A nanobody against an RGS domain-containing protein

We start with a nanobody of 125 residues, sitting against a mostly helical patch on an RGS domain-containing protein from Boreoeutheria. Every structure and outcome here is a prediction, and none rests on a binding measurement. Residues are numbered sequentially along each chain, with no antibody scheme.

The target: MFNRAVSRLSRKRPPSDTHDSDGSSGSSRQSVKNTAKWAASLENLLEDPEGVKRFREFLKKEFSEENVLFWLACEDFKKTQDKKQMQEKAKEIYATFLSSKASSQVNVEGQSQLNEKILEEPHPLMFQKLQDQIFNLMKYDSYTRFLKSDLFLKHKRTEEEEEDLPDTQTAAKRASRSGHGGSRL

The starting nanobody: DVQLVESGGGLVNPGGSLRLSCAASGRTFSKSNMGWFRQAPGKEREFVVAISPRGDTNDAVSLEGRFTISRDNAKNTVYLQINSLRPEDTAVYYCASFTRLTQSGDSFEYRVDYWGQGTLVTVSS

Backbone model:
Amino acid sequence: MFNRAVSRLSRKRPPSDTHDSDGSSGSSRQSVKNTAKWAASLENLLEDPEGVKRFREFLKKEFSEENVLFWLACEDFKKTQDKKQMQEKAKEIYATFLSSKASSQVNVEGQSQLNEKILEEPHPLMFQKLQDQIFNLMKYDSYTRFLKSDLFLKHKRTEEEEEDLPDTQTAAKRASRSGHGGSRL
Amino acid sequence: DVQLVESGGGLVNPGGSLRLSCAASGRTFSKSNMGWFRQAPGKEREFVVAISPRGDTNDAVSLEGRFTISRDNAKNTVYLQINSLRPEDTAVYYCASFTRLTQSGDSFEYRVDYWGQGTLVTVSS
């Protein structure tokens, strides 16, 4: 009883070049859907300043913003070239996030291996193992909830609505007749 | 090891305001998330508002911002300011400390470490 074959379901458009792109160049239109990139990986989210801003807002509501602040401080630390600044940043990162008296302590293992000697002679990867722990903590916990949050989903809807903005391309296609109903104000 | 003692409850007229206090004993207050929960007669205990050690706050959306939490780490005390009181705010109010707060839609998941014994707020009708 099974059947048959008849499912003619949704028919896809033929693969012809359905115009896909007569103004193809005009777009160079790379996808500017930042939320799609953010949903693809936490790495992508953290590379985009707007993504970081939104993720920080979410983390504040869960009382865990220190995780991303620590991660960002470690990224900045690794890019620091001046040895005096590197020493100052290492001490600040330790005091802010890692010491037992830290105001924004993160939950990591192995911070006791950071002693006074390494804080006086830091190297760019001294926090790397701790930074990786926090990255994975976010990746498998708060990041997954962020992607389901109203904050994220509302931004995604806003991006989708901006693709329908009236613009000169729409006006140019009105050469025949326009369904764009704007009045001019 | 940690004790939480609420005070400031009582009878109040609708539209009034009330300030509750929660004194904590123990060494972990300055590193703890603190919050207020309430339980009206016949209902389950519900989340009202919380504050992190850094001072970030989160409150239940349905309470329309009428509930404000603050903390004084030097005094190991957390406060709840309740404004524009309504009869439906009548409840026992509990102070709590907890290690985790997560959001899922309209819900909050929390893991309470310690509860206070509660203080009764009655809003007359």
């Amino acid at each position: 009883m099974f059947n048959r074959a008849v499912s003619r379901l949704s028919r896809k458009r033929p693969p012809s070049d359905t115009h896909d792109s007569d103004g193809s160049s005009g777009s160079s239109r790379q996808s500017v859907k930042n939320t799609a990139k953010w949903a693809a990986s936490l790495e992508n989210l953290l590379e985009d300043p707007e993504g970081v801003k939104r993720f920080r807002e979410f983390l504040k509501k869960e009382f865990s913003e220190e995780n991303v602040l620590f991660w960002l401080a470690c990224e900045d630390f690794k890019k620091t070239q001046d040895k005096k600044q590197m020493q100052e940043k290492a001490k600040e990162i330790y005091a802010t996030f890692l010491s037992s008296k830290a105001s924004s302590q993160v939950n990591v293992e192995g911070q006791s291996q950071l002693n006074e000697k390494i804080l006086e002679e830091p190297h760019p990867l001294m926090f790397q193992k701790l930074q990786d722990q926090i990255f994975n903590l976010m990746k498998y916990d708060s990041y997954t909830r962020f992607l389901k949050s109203d904050l994220f989903l509302k931004h995604k809807r806003t991006e989708e609505e901006e693709e329908d903005l009236p613009d000169t391309q729409t006006a140019a296609k009105r050469a025949s007749r326009s369904g764009h109903g704007g009045s001019r104000l | 090891d940690v004790q939480l003692v609420e005070s400031g409850g009582g009878l109040v007229n609708p539209g009034g305001s009330l300030r509750l206090s929660c004194a904590a004993s123990g060494r972990t207050f300055s590193k703890s998330n603190m919050g207020w929960f309430r339980q009206a007669p016949g209902k389950e205990r519900e989340f009202v508002v919380a504050i992190s050690p850094r001072g970030d706050t989160n409150d239940a959306v349905s309470l329309e911002g009428r509930f404000t939490i603050s903390r004084d780490n030097a005094k190991n005390t957390v406060y709840l300011q309740i404004n524009s009181l309504r009869p439906e705010d009548t409840a026992v109010y509990y102070c709590a400390s907890f290690t985790r707060l997560t959001q899922s839609g309209d819900s909050f998941e929390y893991r309470v470490d310690y509860w206070g014994q509660g203080t009764l707020v009655t809003v007359s009708s």

At the centre is the target's F63, a loop residue surrounded by the binder's N33 from CDR1, A50, S52, D56 and N58 from CDR2, and F98 and L101 from CDR3. Farther out, the binder's R54 and R100 form salt bridges with the target's E65 and D141, and the binder's K31 hydrogen-bonds to the backbone of target S100. Each round makes two replacements in the binder and is compared with the current lead, initially this design.

Round 1. We begin with R54K and S104T. In CDR2, R54 pairs with target E65 and hydrogen-bonds to the target's S104, while the binder's own S104, in CDR3, has no steady contact. The variant ranks better and becomes the current lead. The pose shifts, K54 keeps the salt bridge without the hydrogen bond, and T104 grazes target R145. A positive charge may be all that position 54 needs, though either replacement could account for the gain.

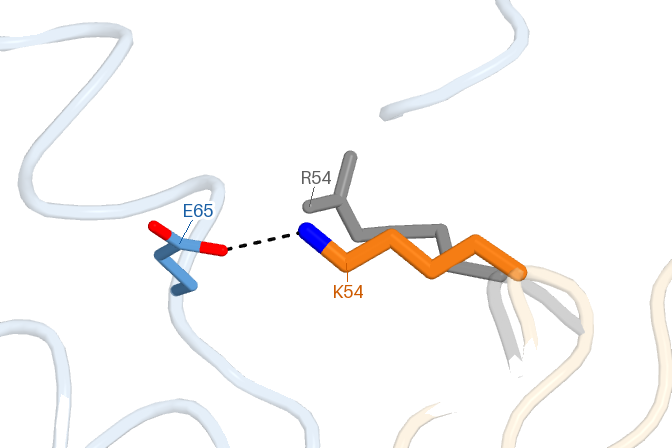
R54K beside target E65, with the old binder laid onto the new pose; in the close-ups, old side chains are gray, new ones orange and target residues blue. Dashes in these pictures mark polar contacts in a single prediction; a bond that most other predictions lack is treated as absent in the text.

Round 2. F108Y and R111E alter two CDR3 residues that have no lasting contact with the target. The calculation favors the pair, and both are carried forward. Neither new residue finds a steady partner, the pose moves again, and binder D56 loses touch with target F63. The contacts do not explain the improvement.

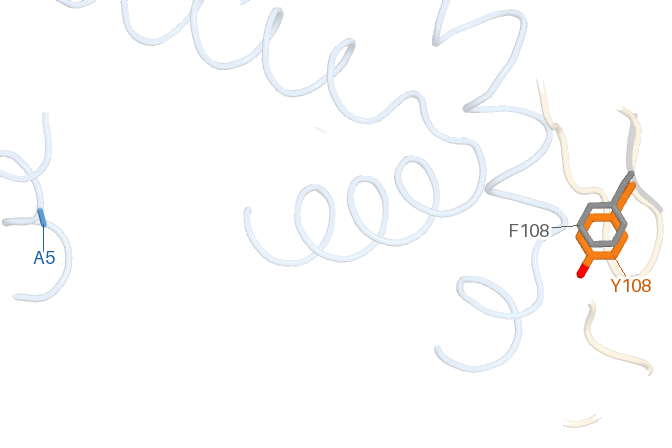
F108Y with target A5.

Round 3. Next come N33Y and L101A. N33 rests against target F63, and L101 now only brushes target K61, E62 and F63. The result ranks far worse, so the current lead stands. The variant cannot be placed reliably on the target, which leaves no new contacts to read. Tyrosine may crowd F63, while alanine takes away nonpolar surface beside it.

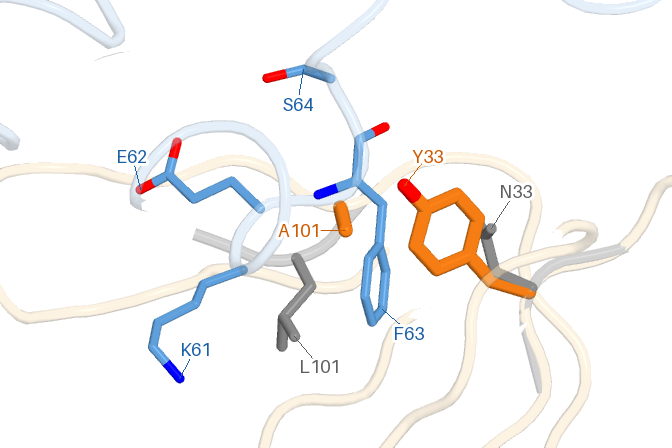
N33Y and L101A, laid onto the earlier pose, with target K61, E62, F63 and S64.

Round 4. The same two residues beside target F63 receive N33L and L101P. This pair scores far below the current lead, again without a dependable pose. Leucine might seem a natural partner for phenylalanine, but it removes a polar amide, and proline could distort the CDR3 backbone.

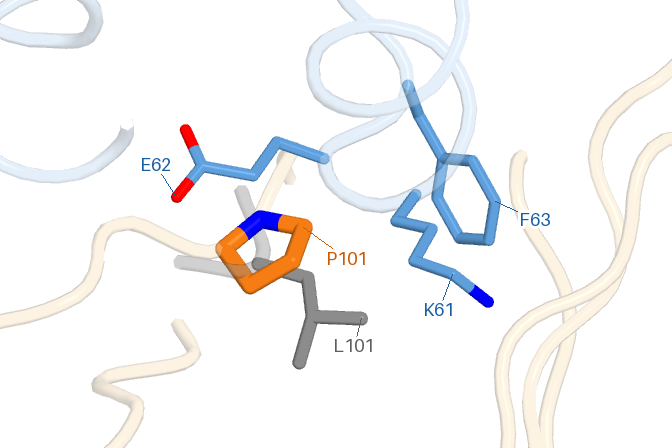
L101P, laid onto the earlier pose, with target K61, E62 and F63.

Round 5. In CDR2 we have S52L and D56G. S52 lies against target F63, and D56 leans on target K60, close to the like charge of E65. The calculation strongly disfavors the variant and settles on no clear arrangement. Leucine may not fit where serine did, and glycine gives up the side chain that met K60.

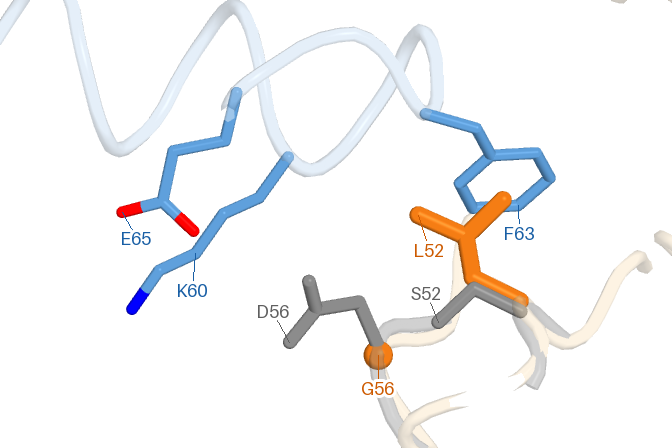
D56G and S52L, laid onto the earlier pose, with target K60, F63 and E65.

Round 6. Q103L and Y110F are both in CDR3, where Q103 makes a backbone hydrogen bond with target E62 and Y110 has no steady partner. The variant ranks about level with the current lead and is not kept. L103 retains the bond and adds contact with target F58 and K61, while F110 still has no regular contact. Elsewhere, binder K31, D56 and L101 gain contacts and T102 loses target E62. A bond made through the backbone can survive a new side chain, which may explain the tolerance.

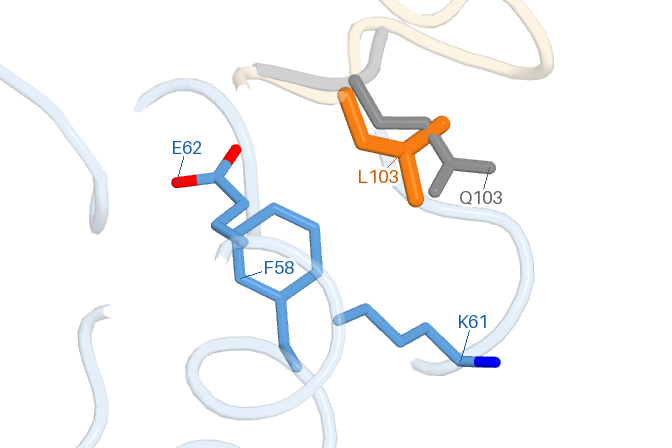
Q103L with target F58, K61 and E62.

Round 7. Now take R100H and T102N. R100 pairs with target D141, although it sits near the positive R145, and T102 touches target E62 and R145. These replacements are predicted to destabilize the complex, and we leave them behind. In a shifted pose, H100 has no steady contact, while N102 touches and hydrogen-bonds to R145. That bond probably cannot repay the lost salt bridge, since histidine is shorter than arginine and mostly uncharged.

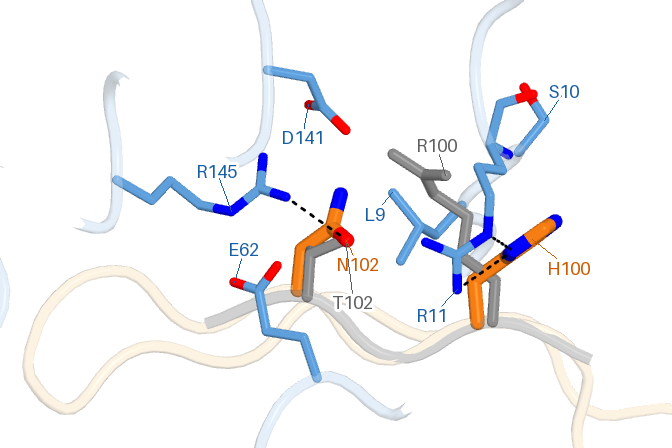
T102N and R100H, with the old binder laid onto the new pose, among target residues including E62, D141 and R145.

Round 8. I51Y and K54L change a CDR2 residue that grazes target F63 and the lysine paired with target E65. They are expected to hurt badly, and no trustworthy pose emerges. Leucine cannot form the salt bridge, and a bulky tyrosine may disturb the base of the loop.

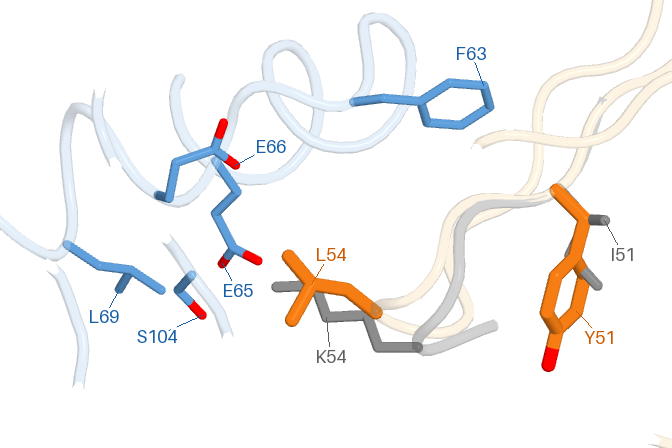
K54L and I51Y, laid onto the earlier pose, with target residues including F63, E65 and E66.

Round 9. N33T is combined with D56G, at residues that contact target F63 and K60 respectively. The variant scores far below the current lead, and its placement is uncertain. Threonine is close to asparagine in size, so bulk alone is an unlikely explanation. Its branched shape may be unsuitable, or the fault may lie with G56, shared with round 5.

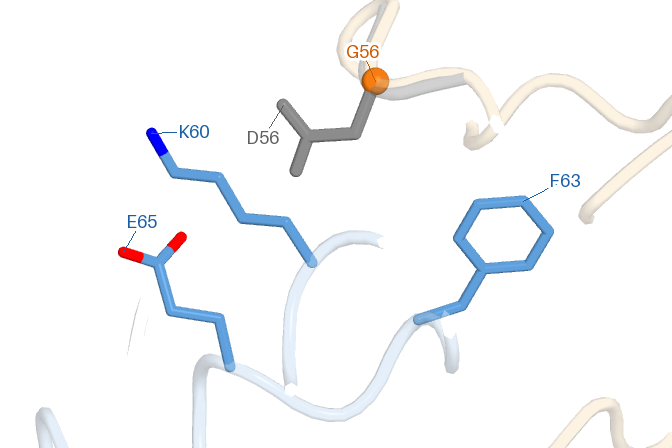
D56G, laid onto the earlier pose, with target K60, F63 and E65.

Round 10. With R100E and Q103R, we replace the partner of target D141 and the residue whose backbone bonds to target E62. The ranking is far worse, with no reliable model of the complex. Glutamate would put a negative charge beside D141, so as in round 7, losing the arginine is a plausible cause. R103 may add a penalty of its own.

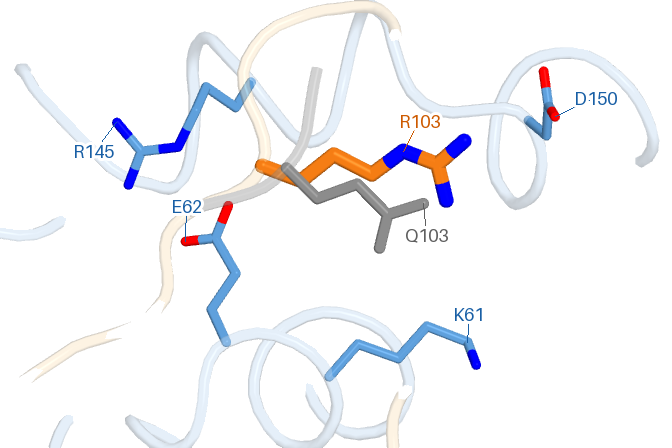
Q103R, laid onto the earlier pose, with target K61, E62, R145 and D150.

Round 11. A50V and S52K replace two small CDR2 residues that lie against target F63. Both together are strongly disfavored by the calculation, which finds no convincing fit. Each side chain grows, probably into space that the ring needs, and lysine also brings a charge to a nonpolar contact.

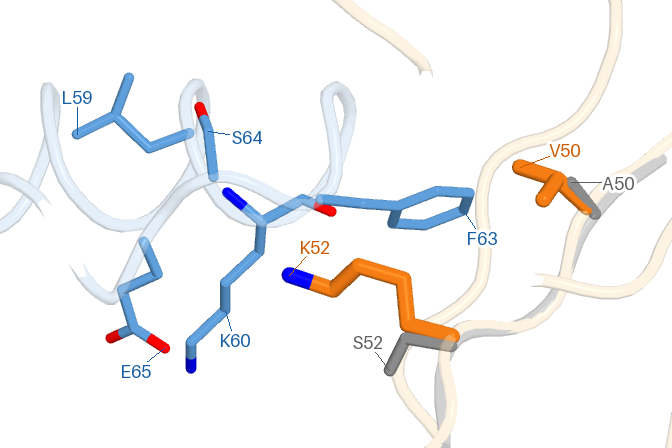
S52K and A50V, laid onto the earlier pose, with target residues including K60, F63 and E65.

Round 12. Here the replacements are S52W and N58H. Both old residues touch target F63, and N58 also lies against target K61 and hydrogen-bonds to its backbone. This variant ranks far worse and has no well-defined pose. Leucine, lysine and tryptophan at 52 have all accompanied large losses, which suggests tight space, although none was tried alone.

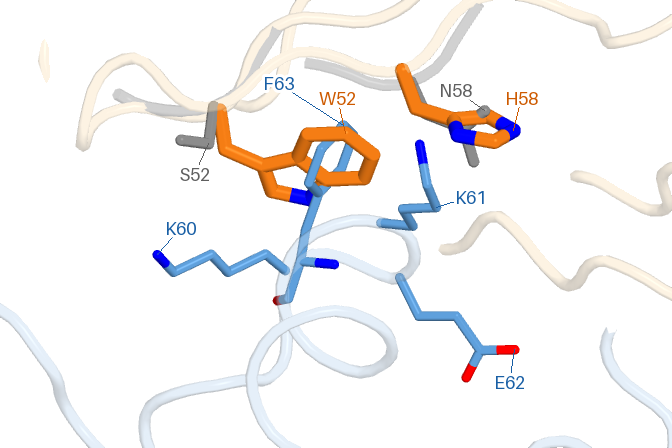
N58H and S52W, laid onto the earlier pose, with target K60, K61, E62 and F63.

Round 13. K54R and T104S restore the starting residues, where K54 pairs with target E65 and T104 skims target R145 and K148. The variant scores below the current lead and is dropped. R54 reaches both E65 and E66 on the target, S104 grazes R145, and binder K31 and D56 gain contacts, while N58 no longer lies against target K61. The outcome agrees with round 1, though the contacts do not explain it: an extra salt bridge need not mean a better design.

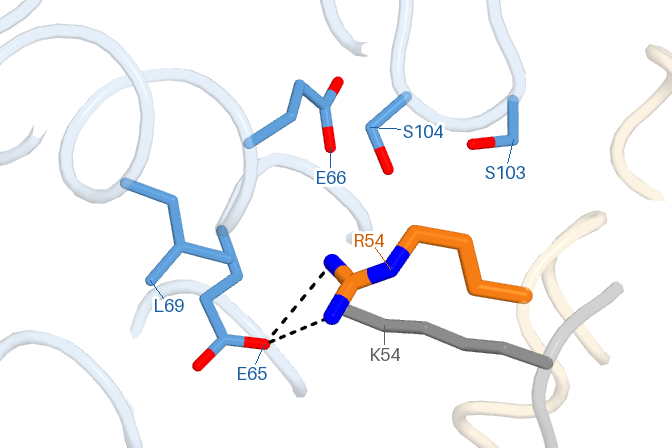
K54R with target residues including E65, E66 and S104.

Round 14. N33H and N58G act on the two asparagines at target F63, the second also bonded to the backbone of target K61. The pair is predicted to destabilize the complex greatly, and the pose is left unresolved. Histidine may fit poorly at 33, and glycine has no side chain to offer either target residue.

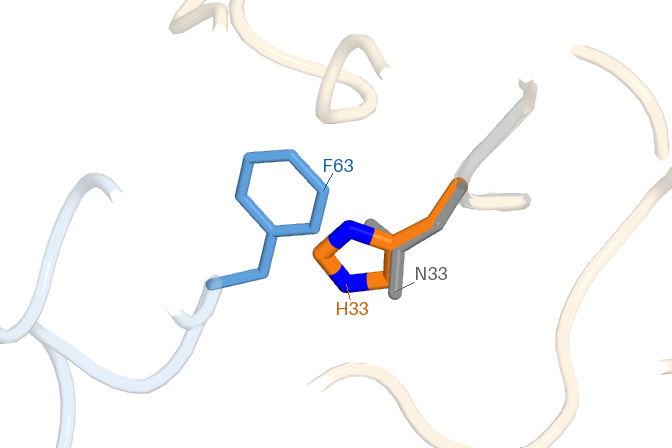
N33H, laid onto the earlier pose, with target F63.

Round 15. We turn to D56N and N58A, where D56 meets target K60 near E65, and N58 meets target K61 and F63. The variant ranks far worse, with no credible placement. Any relief from removing the charge near E65 seems outweighed, perhaps by weaker attraction to K60 or by the loss of the amide at 58.

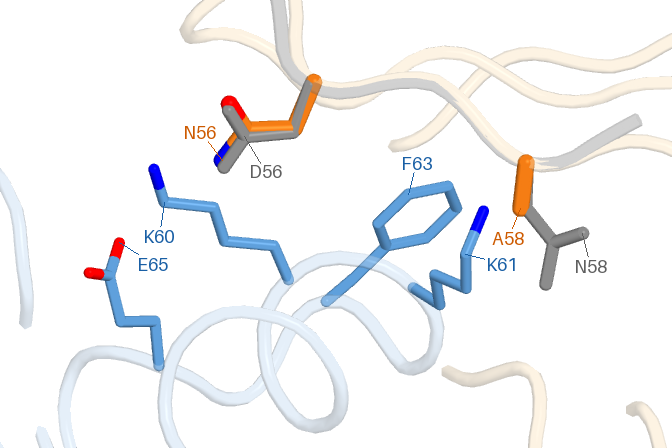
N58A and D56N, laid onto the earlier pose, with target K60, K61, F63 and E65.

Round 16. Y110F and V112I change CDR3 residues with no steady hold on the target. They are expected to help, and the variant becomes the current lead. Neither new side chain makes a lasting contact, but the pose shifts: binder D56 regains target F63 and L101 settles against target E62, while N58 stops resting on K61 and T102 leaves E62. The effect may be indirect, through the shape of the loop. Y110F also appeared in the level result of round 6, which points toward V112I without isolating it.

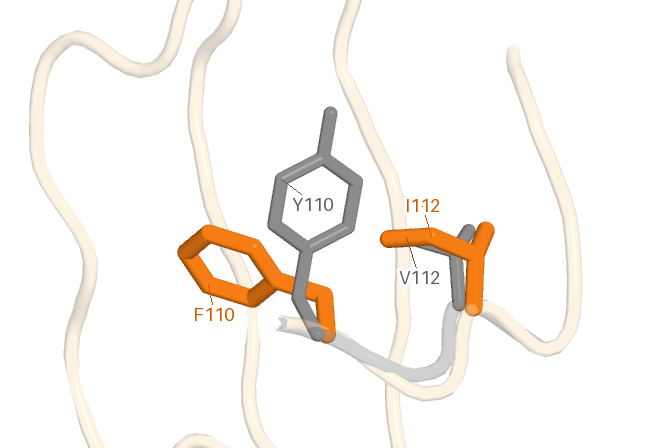
Y110F and V112I, with no target residue close enough to be drawn.

Round 17. A50G and L101F replace the alanine against target F63 and the leucine against target E62 and F63. The calculation disfavors this variant, and the current lead stays. G50 hardly reaches F63, while F101 contacts target K61, E62 and F63. The larger ring may not make up for losing alanine's methyl group, or may itself fit less well.

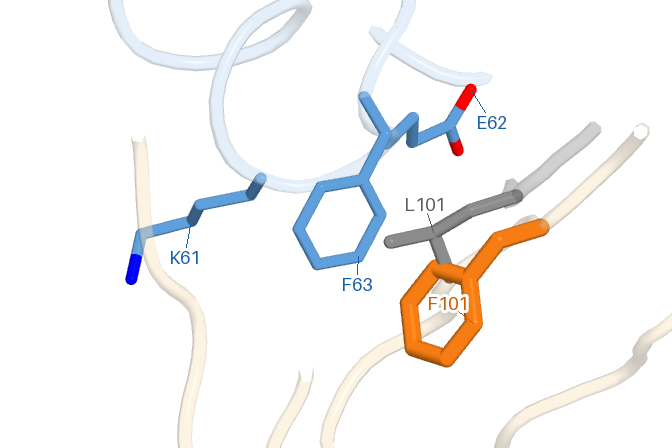
L101F, with the old binder laid onto the new pose, beside target K61, E62 and F63.

The best design overall is that of round 16, carrying R54K, S104T, F108Y, Y110F, R111E and V112I. It ranks far better than the start, and its interface is predicted with confidence.

Its sequence: DVQLVESGGGLVNPGGSLRLSCAASGRTFSKSNMGWFRQAPGKEREFVVAISPKGDTNDAVSLEGRFTISRDNAKNTVYLQINSLRPEDTAVYYCASFTRLTQTGDSYEFEIDYWGQGTLVTVSS

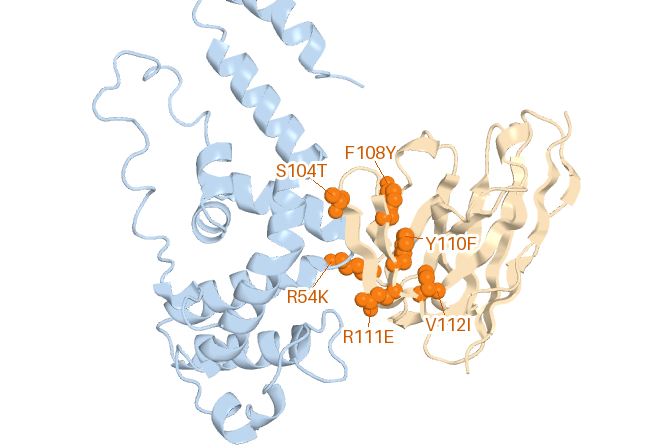
The whole final complex, with the target pale blue, the binder pale orange and side chains that differ from the start as orange spheres.

So what does this target want? Because replacements came in pairs, the advice for any single position is an inference. The predictions favor a close fit around target F63, with small binder residues at A50 and S52, asparagines at 33 and 58, and nonpolar cover from L101 and the untested F98. They favor keeping D56 against target K60, despite nearby E65, and preserving the hydrogen bonds from N58 to the backbone of target K61 and from the backbone of binder 103 to target E62.

At the rim, they favor positive side chains facing the target's acids: K54, accompanied by T104, toward E65, and R100 toward D141. Avoid adding bulk around F63, cutting its partners back to glycine, or removing either positive charge. The predicted gains come from conservative changes at the edge and from CDR3 positions without steady target contact, with the residues around F63 left as they were.